The target was a bacterial DUF547 domain-containing protein.

Target sequence: MKKIFIILLFVIGSTNAKDKSLKAFFDHSLFNKLLSENVNTAGMIHYKAFMKSENFEKYLTSLTNADIKNLHKDAKLAFFINAYNAFVIKNVIDHWGILSPMDVKGFFDKIKFNLAGENLTLNEIEYERTLKIEPALSHFGLVCGAMSCPKLLPKAYSGKTVIAQLEKNGKDFLSDPYKNRLDKLNKVLYLSSIFKWFNNLFEKRYGSLVNTAKHFASDENRKFLENNKIEIKFLLYNWKLNKQ

Starting minibinder: MTLELTISLALRDSDGRRHWQGSFYDANGDLHVVEAVESSDDDAPSDAVRAELRRRAREVLAR

A model of the two together, with the target as the first chain:
Amino acid sequence: MKKIFIILLFVIGSTNAKDKSLKAFFDHSLFNKLLSENVNTAGMIHYKAFMKSENFEKYLTSLTNADIKNLHKDAKLAFFINAYNAFVIKNVIDHWGILSPMDVKGFFDKIKFNLAGENLTLNEIEYERTLKIEPALSHFGLVCGAMSCPKLLPKAYSGKTVIAQLEKNGKDFLSDPYKNRLDKLNKVLYLSSIFKWFNNLFEKRYGSLVNTAKHFASDENRKFLENNKIEIKFLLYNWKLNKQ
Amino acid sequence: MTLELTISLALRDSDGRRHWQGSFYDANGDLHVVEAVESSDDDAPSDAVRAELRRRAREVLAR
Repeated sequence: MKKIFIILLFVIGSTNAKDKSLKAFFDHSLFNKLLSENVNTAGMIHYKAFMKSENFEKYLTSLTNADIKNLHKDAKLAFFINAYNAFVIKNVIDHWGILSPMDVKGFFDKIKFNLAGENLTLNEIEYERTLKIEPALSHFGLVCGAMSCPKLLPKAYSGKTVIAQLEKNGKDFLSDPYKNRLDKLNKVLYLSSIFKWFNNLFEKRYGSLVNTAKHFASDENRKFLENNKIEIKFLLYNWKLNKQ
Repeated sequence: MTLELTISLALRDSDGRRHWQGSFYDANGDLHVVEAVESSDDDAPSDAVRAELRRRAREVLAR
């Protein structure tokens, strides 16, 4: 009797504290499965597969009803990145037949989505939520639906791995010649307009745009950037839809 | 004959400036996007931004 009572008290108290700590993340498994099935290794999206998907509607509902108050910093970052990317997909399928996000008035700045009880635009999710947590690396995970964006991963971001996922996607982004190009003959680094638009954030994080490029470059290109005087230019941004 | 632009706000730069995009399709069906920048916090593009987007779009079409 006394022994059973003592065991119940210790188990209840200890289990509750650990269970609350272990539950400080959001379940992205439905979105993870959809991405794994409908995004190829180049990050091109089979948007039609999300139309009339019961699992996509369930995931969107879970975002609306989310309680994110107790999520750790990285879990909130993953939540906002996944939400942004899901709402881009929803915007595309709600405007079926568009060839670019630019075909839709207010795609980023007027159309609102209910996220954890707030009505937010894609711009608000990006600037007022996501970039407040991680102002530099987040750009590699927020996929605006354009061909020139970083690729959409065929998996959801996880609070446990979000930083590593963003770092890897940044490396893939710098290595993709359609998005960034190193002209070794002329010693010109053609960077995505993302680095022009958010120059101060990357310079604050990495010291310079050349240093940013070195951080994410292949070993070969990093060595070239280290050993040469490099001129930086910026590529035109391709706003065509990133669809299969 | 009127140039029809779809005007969107896709981003703020790291200085907080709003980058307005004006998109249109040419006679061949190719997408073009031009941009104009302003520091205003208004929800809509100014008359100056609208005029600049139209001016840049006409330059693209004249090429």

All structures and binding outcomes here were predicted computationally, and none was measured.

## Candidate 1

I7R + E35D was predicted to bind far more weakly than the starting design. The binder's Ile7, in strand 1, had only grazed target Lys105, as had Glu35, in strand 3, target Trp197. No reliable binding geometry emerged. Arginine near lysine may have been repulsive, but the substitutions were not tested separately.

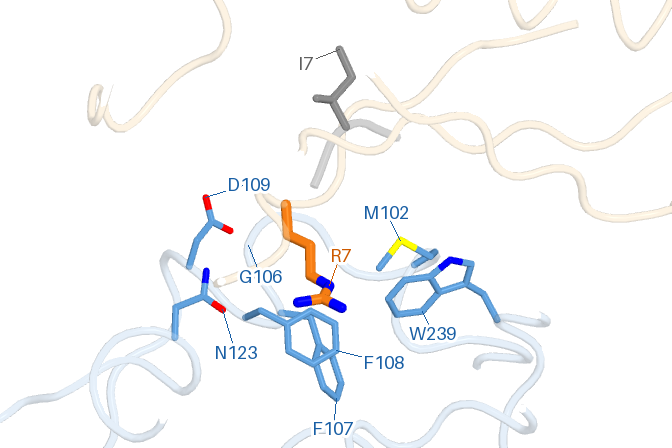
I7R overlaid on the earlier pose near target Phe108 and Asp109, with the old side chain gray, the new one orange and target residues blue. In every panel, a dashed line is a polar contact in that particular model; the description keeps to bonds found in a majority of the models.

## Candidate 2

Q21M + D43P scored above the starting design and became the working design. In binder strand 2, methionine lay against target Met102 as glutamine had, plausibly a better match for that nonpolar side chain. Proline in the binder's loop lost Asp43's backbone hydrogen bond to target Lys110, and binder Ala10 left target Phe108. The contacts alone did not explain the gain.

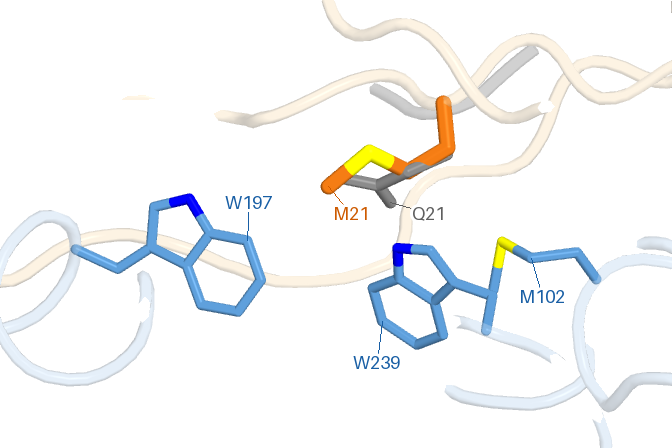
Q21M beside target Met102, Trp197 and Trp239.

## Candidate 3

A10Y + R12N + P43N was a poorer predicted binder than the working design. In binder strand 1, Tyr10 reached beyond alanine's contact with target Trp239 to Met102, Phe108, Trp197 and Asn123. Asn12 kept the backbone hydrogen bond to target Tyr127 but lost arginine's packing there, while binder position 43 stayed peripheral. Binder Ser14 also lost a hydrogen bond to target Trp197. These losses may have outweighed the tyrosine's added reach.

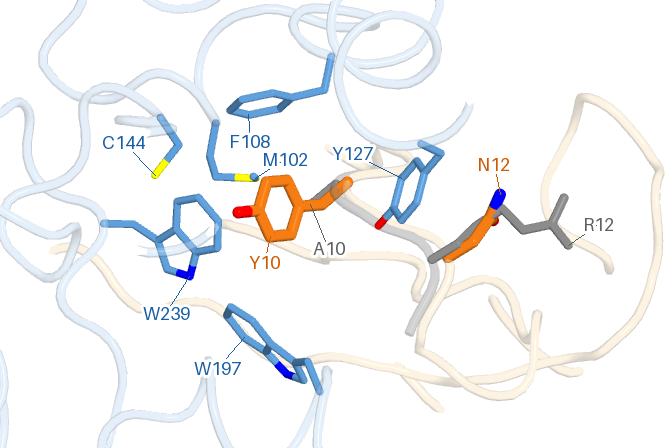
A10Y + R12N among target Phe108, Tyr127, Trp197 and Trp239.

## Candidate 4

L9R + S14L + P43Q was predicted to destabilize the complex severely. The binder's Ser14, in the loop after strand 1, had hydrogen-bonded to the backbone of target Trp197 and Asn200. Leucine, lacking a hydroxyl, merely rested against target Asn200 and Leu201. Arg9 gave up leucine's packing with target Asp109, and Gln43 remained marginal. Losing the serine's bonds was a plausible cause, though not an isolated one.

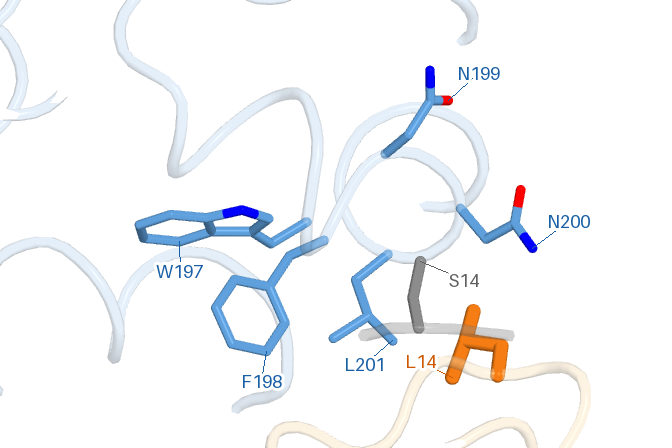
S14L beside target Trp197, Asn200 and Leu201.

## Candidate 5

L9R + L31K scored far below the working design and could not be placed reliably. The binder's Leu9 had lain against target Asp109, and Leu31, in strand 3, against target Trp239 and Lys240. Lysine may have been repelled by Lys240, although L9R was also present in the previous large drop.

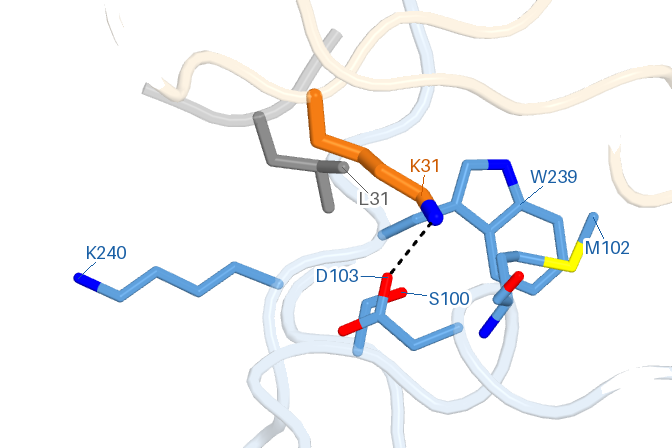
L31K near target Asp103, Trp239 and Lys240.

## Candidate 6

With D13Y + Y25I + E35V, predicted binding was much weaker, and the binder's placement became uncertain. Its Asp13 had touched target Trp197, Glu35 had hydrogen-bonded to that residue in the working design, and Tyr25 had contacted target Leu99 and bonded to Asp103. Isoleucine and valine side chains cannot form such bonds, which may have contributed.

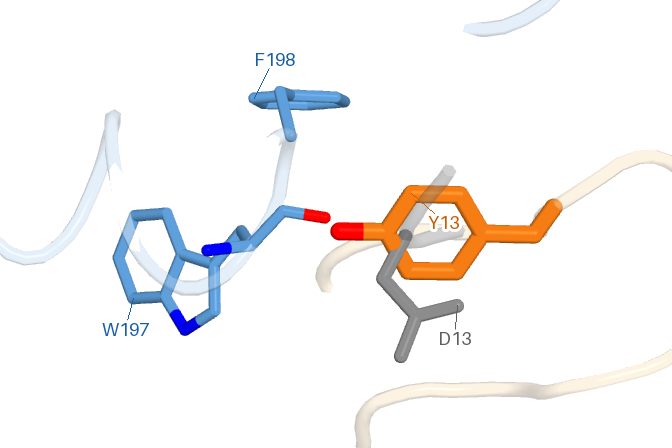
D13Y overlaid on the earlier pose beside target Trp197 and Phe198.

## Candidate 7

R18Q + L31N was predicted to bind more tightly, and both substitutions were carried forward. Binder position 18, in strand 2, had no lasting target contact before or after. Asn31 traded leucine's contacts with target Trp239 and Lys240 for contact with Leu99 and a hydrogen bond to Asp103, a natural partner for an amide.

Elsewhere, binder Ser8 bonded to the backbone of target Val104 and Thr6 met target Asp103 and Lys105, while binder Glu35 lost its bond to target Trp197. The new polar contacts may have driven the gain.

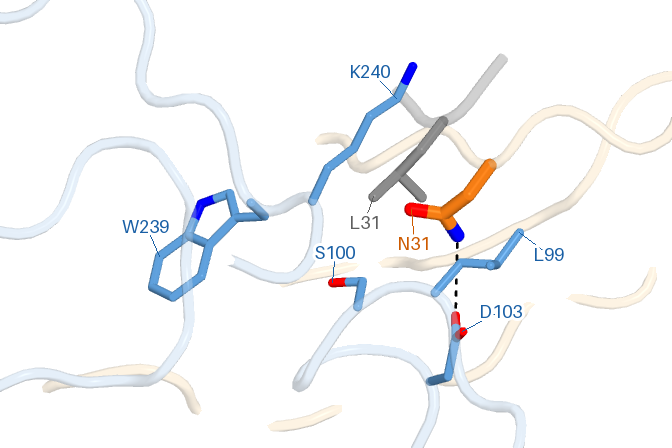
L31N among target Leu99, Asp103, Trp239 and Lys240.

## Candidate 8

L9A + S23T + P43R was a much poorer predicted binder, with no dependable pose. Alanine removed most of the side chain that had met target Asp109. Threonine added a branch where binder Ser23, in strand 2, had touched target Met102 and bonded to Asp103. Arginine brought positive charge near target Lys110, to which binder Pro43's backbone was now bonded. Any of these could have been responsible.

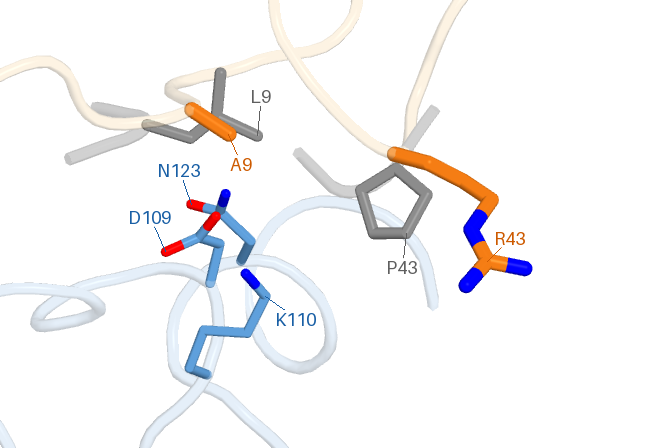
L9A + P43R near target Asp109, Lys110 and Asn123.

## Candidate 9

L11W + R12S fell far below the working design in predicted binding, and its pose was unresolved. In binder strand 1, Leu11 had nestled against target Trp197, where tryptophan may have been too large. Serine was probably too short to reproduce binder Arg12's packing against target Tyr127, a contact also lost in candidate 3.

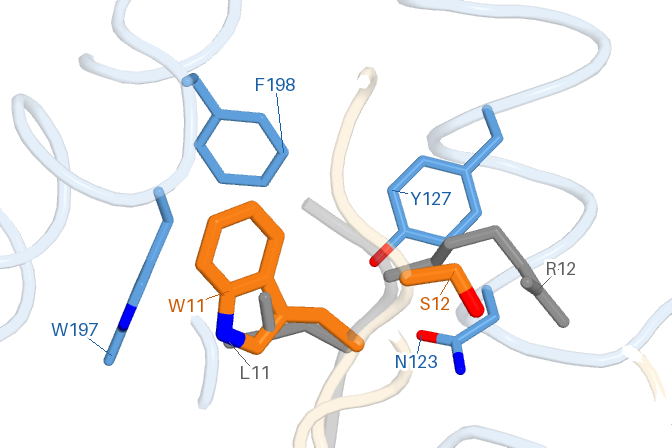
L11W + R12S overlaid on the earlier pose near target Tyr127 and Trp197.

## Candidate 10

S23A + A44E + R50E was predicted to stabilize the complex and became the working design. The binder's Ala23 stayed against target Met102 without serine's hydrogen bond to Asp103. In the binder's loop, Glu44 formed a salt bridge with target Lys110, where alanine had made no steady contact. Position 50, in the binder's helix, remained off the interface, and binder His19 left target Trp197. The salt bridge was an appealing explanation, but was never tested alone.

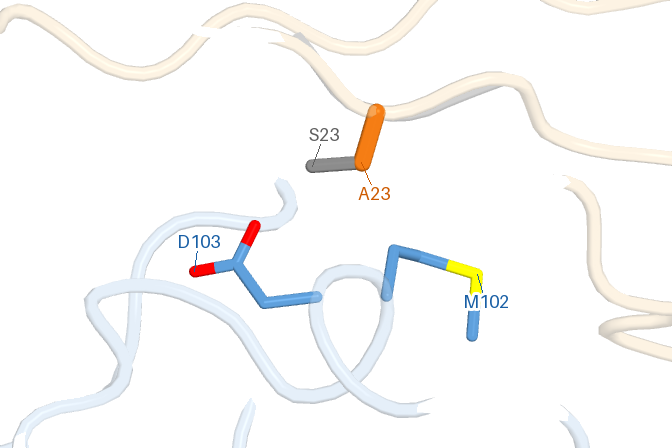
S23A beside target Met102 and Asp103.

## Candidate 11

S8K + A23L was predicted to bind far more weakly and gave no trustworthy pose. The binder's Ser8, in strand 1, had hydrogen-bonded to the backbone of target Val104 and Gly106, a close fit that lysine was unlikely to reproduce. Leucine may also have crowded target Met102 where binder Ala23 had fitted.

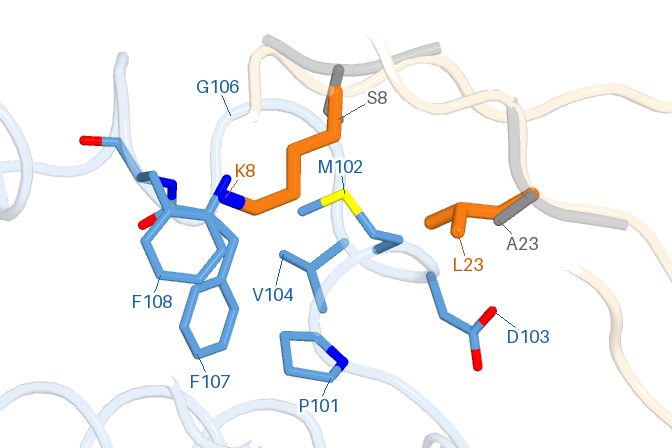
S8K + A23L overlaid on the earlier pose near target Met102, Val104 and Gly106.

## Candidate 12

M21Q + V33I scored far below the working design. Both binder positions, in strands 2 and 3, touched target Met102 and Trp239 before and after, so the contacts did not account for the drop. Restoring polar glutamine to this nonpolar patch may have been costly, as may isoleucine's extra bulk.

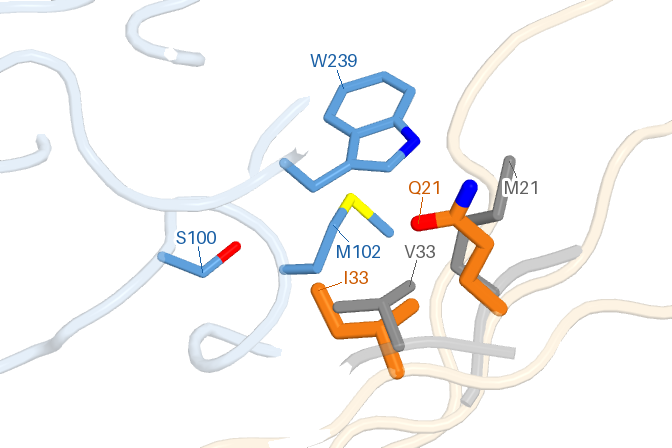
M21Q + V33I beside target Met102 and Trp239.

## Candidate 13

I7R + A10R was predicted to destabilize the complex greatly. The binder's Arg10 kept alanine's contacts with target Met102 and Trp239, reached Phe108 and formed a salt bridge with Glu126. However, Arg7 set a like charge near target Lys105, which isoleucine had only brushed. Binder Ser8 lost its bonds to target Val104 and Gly106, although binder Thr6 and Leu9 gained contacts. Repulsion or a displaced strand 1 could have explained the result.

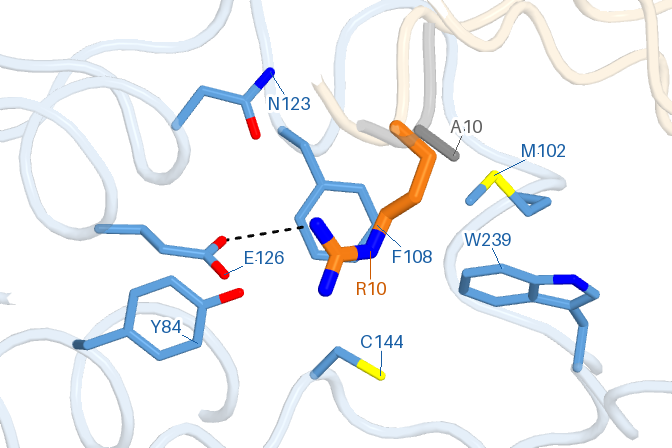
A10R among target Met102, Phe108, Glu126 and Trp239.

## Candidate 14

S14N + E35K made a far poorer predicted binder, whose position was uncertain. Asparagine, though polar, may not have fitted where binder Ser14 bonded to the backbone of target Trp197 and Asn200. Binder Glu35 had only skimmed target Trp197, but its charge reversal could also have mattered.

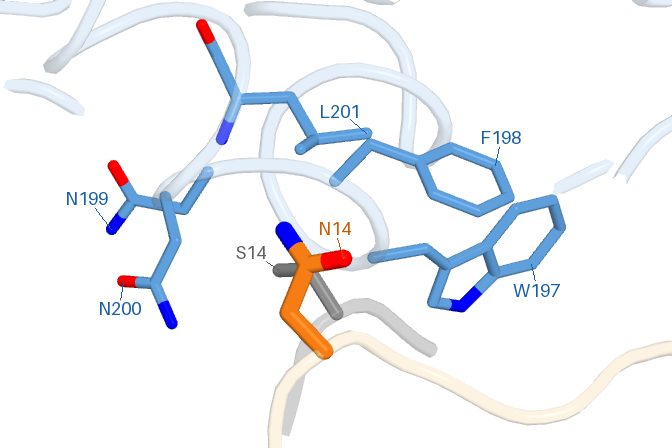
S14N overlaid on the earlier pose beside target Trp197, Phe198 and Asn200.

## Candidate 15

T6E + M21Y + V33I scored far below the working design, without a credible pose. Glutamate might have complemented target Lys105, which binder Thr6 had touched from strand 1. Tyrosine and isoleucine, however, both added bulk where binder Met21 and Val33 met target Met102 and Trp239, suggesting crowding. V33I had also featured in candidate 12.

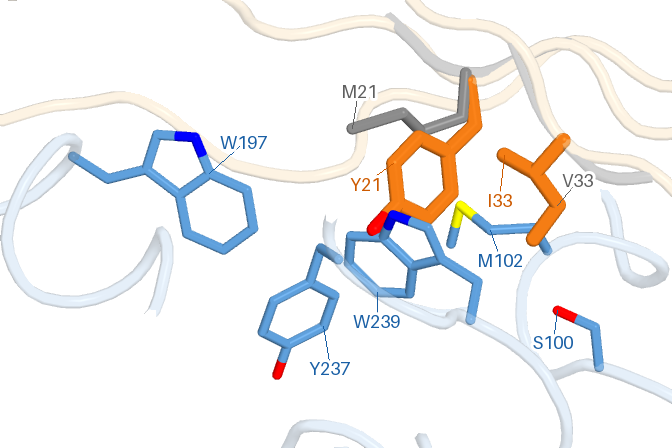
M21Y + V33I overlaid on the earlier pose beside target Met102 and Trp239.

## The final design

Candidate 10 was the best overall, carrying R18Q + Q21M + S23A + L31N + D43P + A44E + R50E. It was predicted to bind far more tightly than the starting design, with a confidently modelled interface.

Final sequence: MTLELTISLALRDSDGRQHWMGAFYDANGDNHVVEAVESSDDPEPSDAVEAELRRRAREVLAR

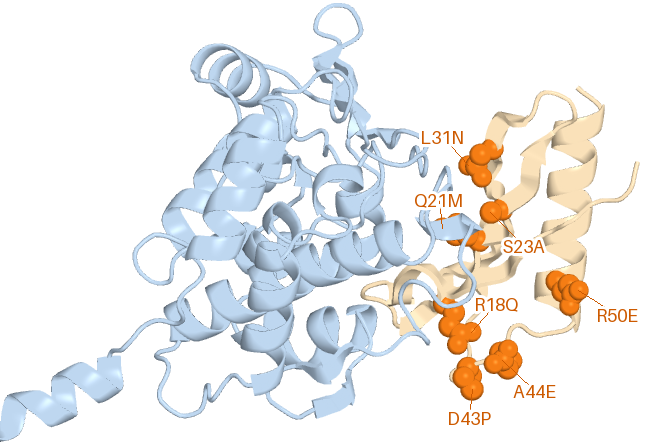
The final complex, with the target pale blue, the binder pale orange and side chains that differ from the start as orange spheres.

## What the predictions favored

The predictions favored modest nonpolar side chains against target Met102 and Trp239: binder Ala10, Met21 and Val33, with Ala23 also against Met102. Along strand 1, they favored retaining binder Leu9 against target Asp109, Leu11 and Asp13 against Trp197, and the long Arg12 against Tyr127.

Polar contacts completed the preferred interface. The binder's small Ser8 bonded to the backbone of target Val104 and Gly106, and Ser14 to that of Trp197 and Asn200. Binder Tyr25 and Asn31 supplied hydrogen bonds to target Asp103, while acidic Glu44 paired with target Lys110.

The predictions disfavored candidates that replaced either of those serines, shortened Arg12, enlarged binder positions 10, 11, 23 or 33, or put positive charge at binder positions 7, 9 or 31. Additional contacts did not by themselves improve predicted binding. Because every candidate combined substitutions, each single-position preference remained an inference.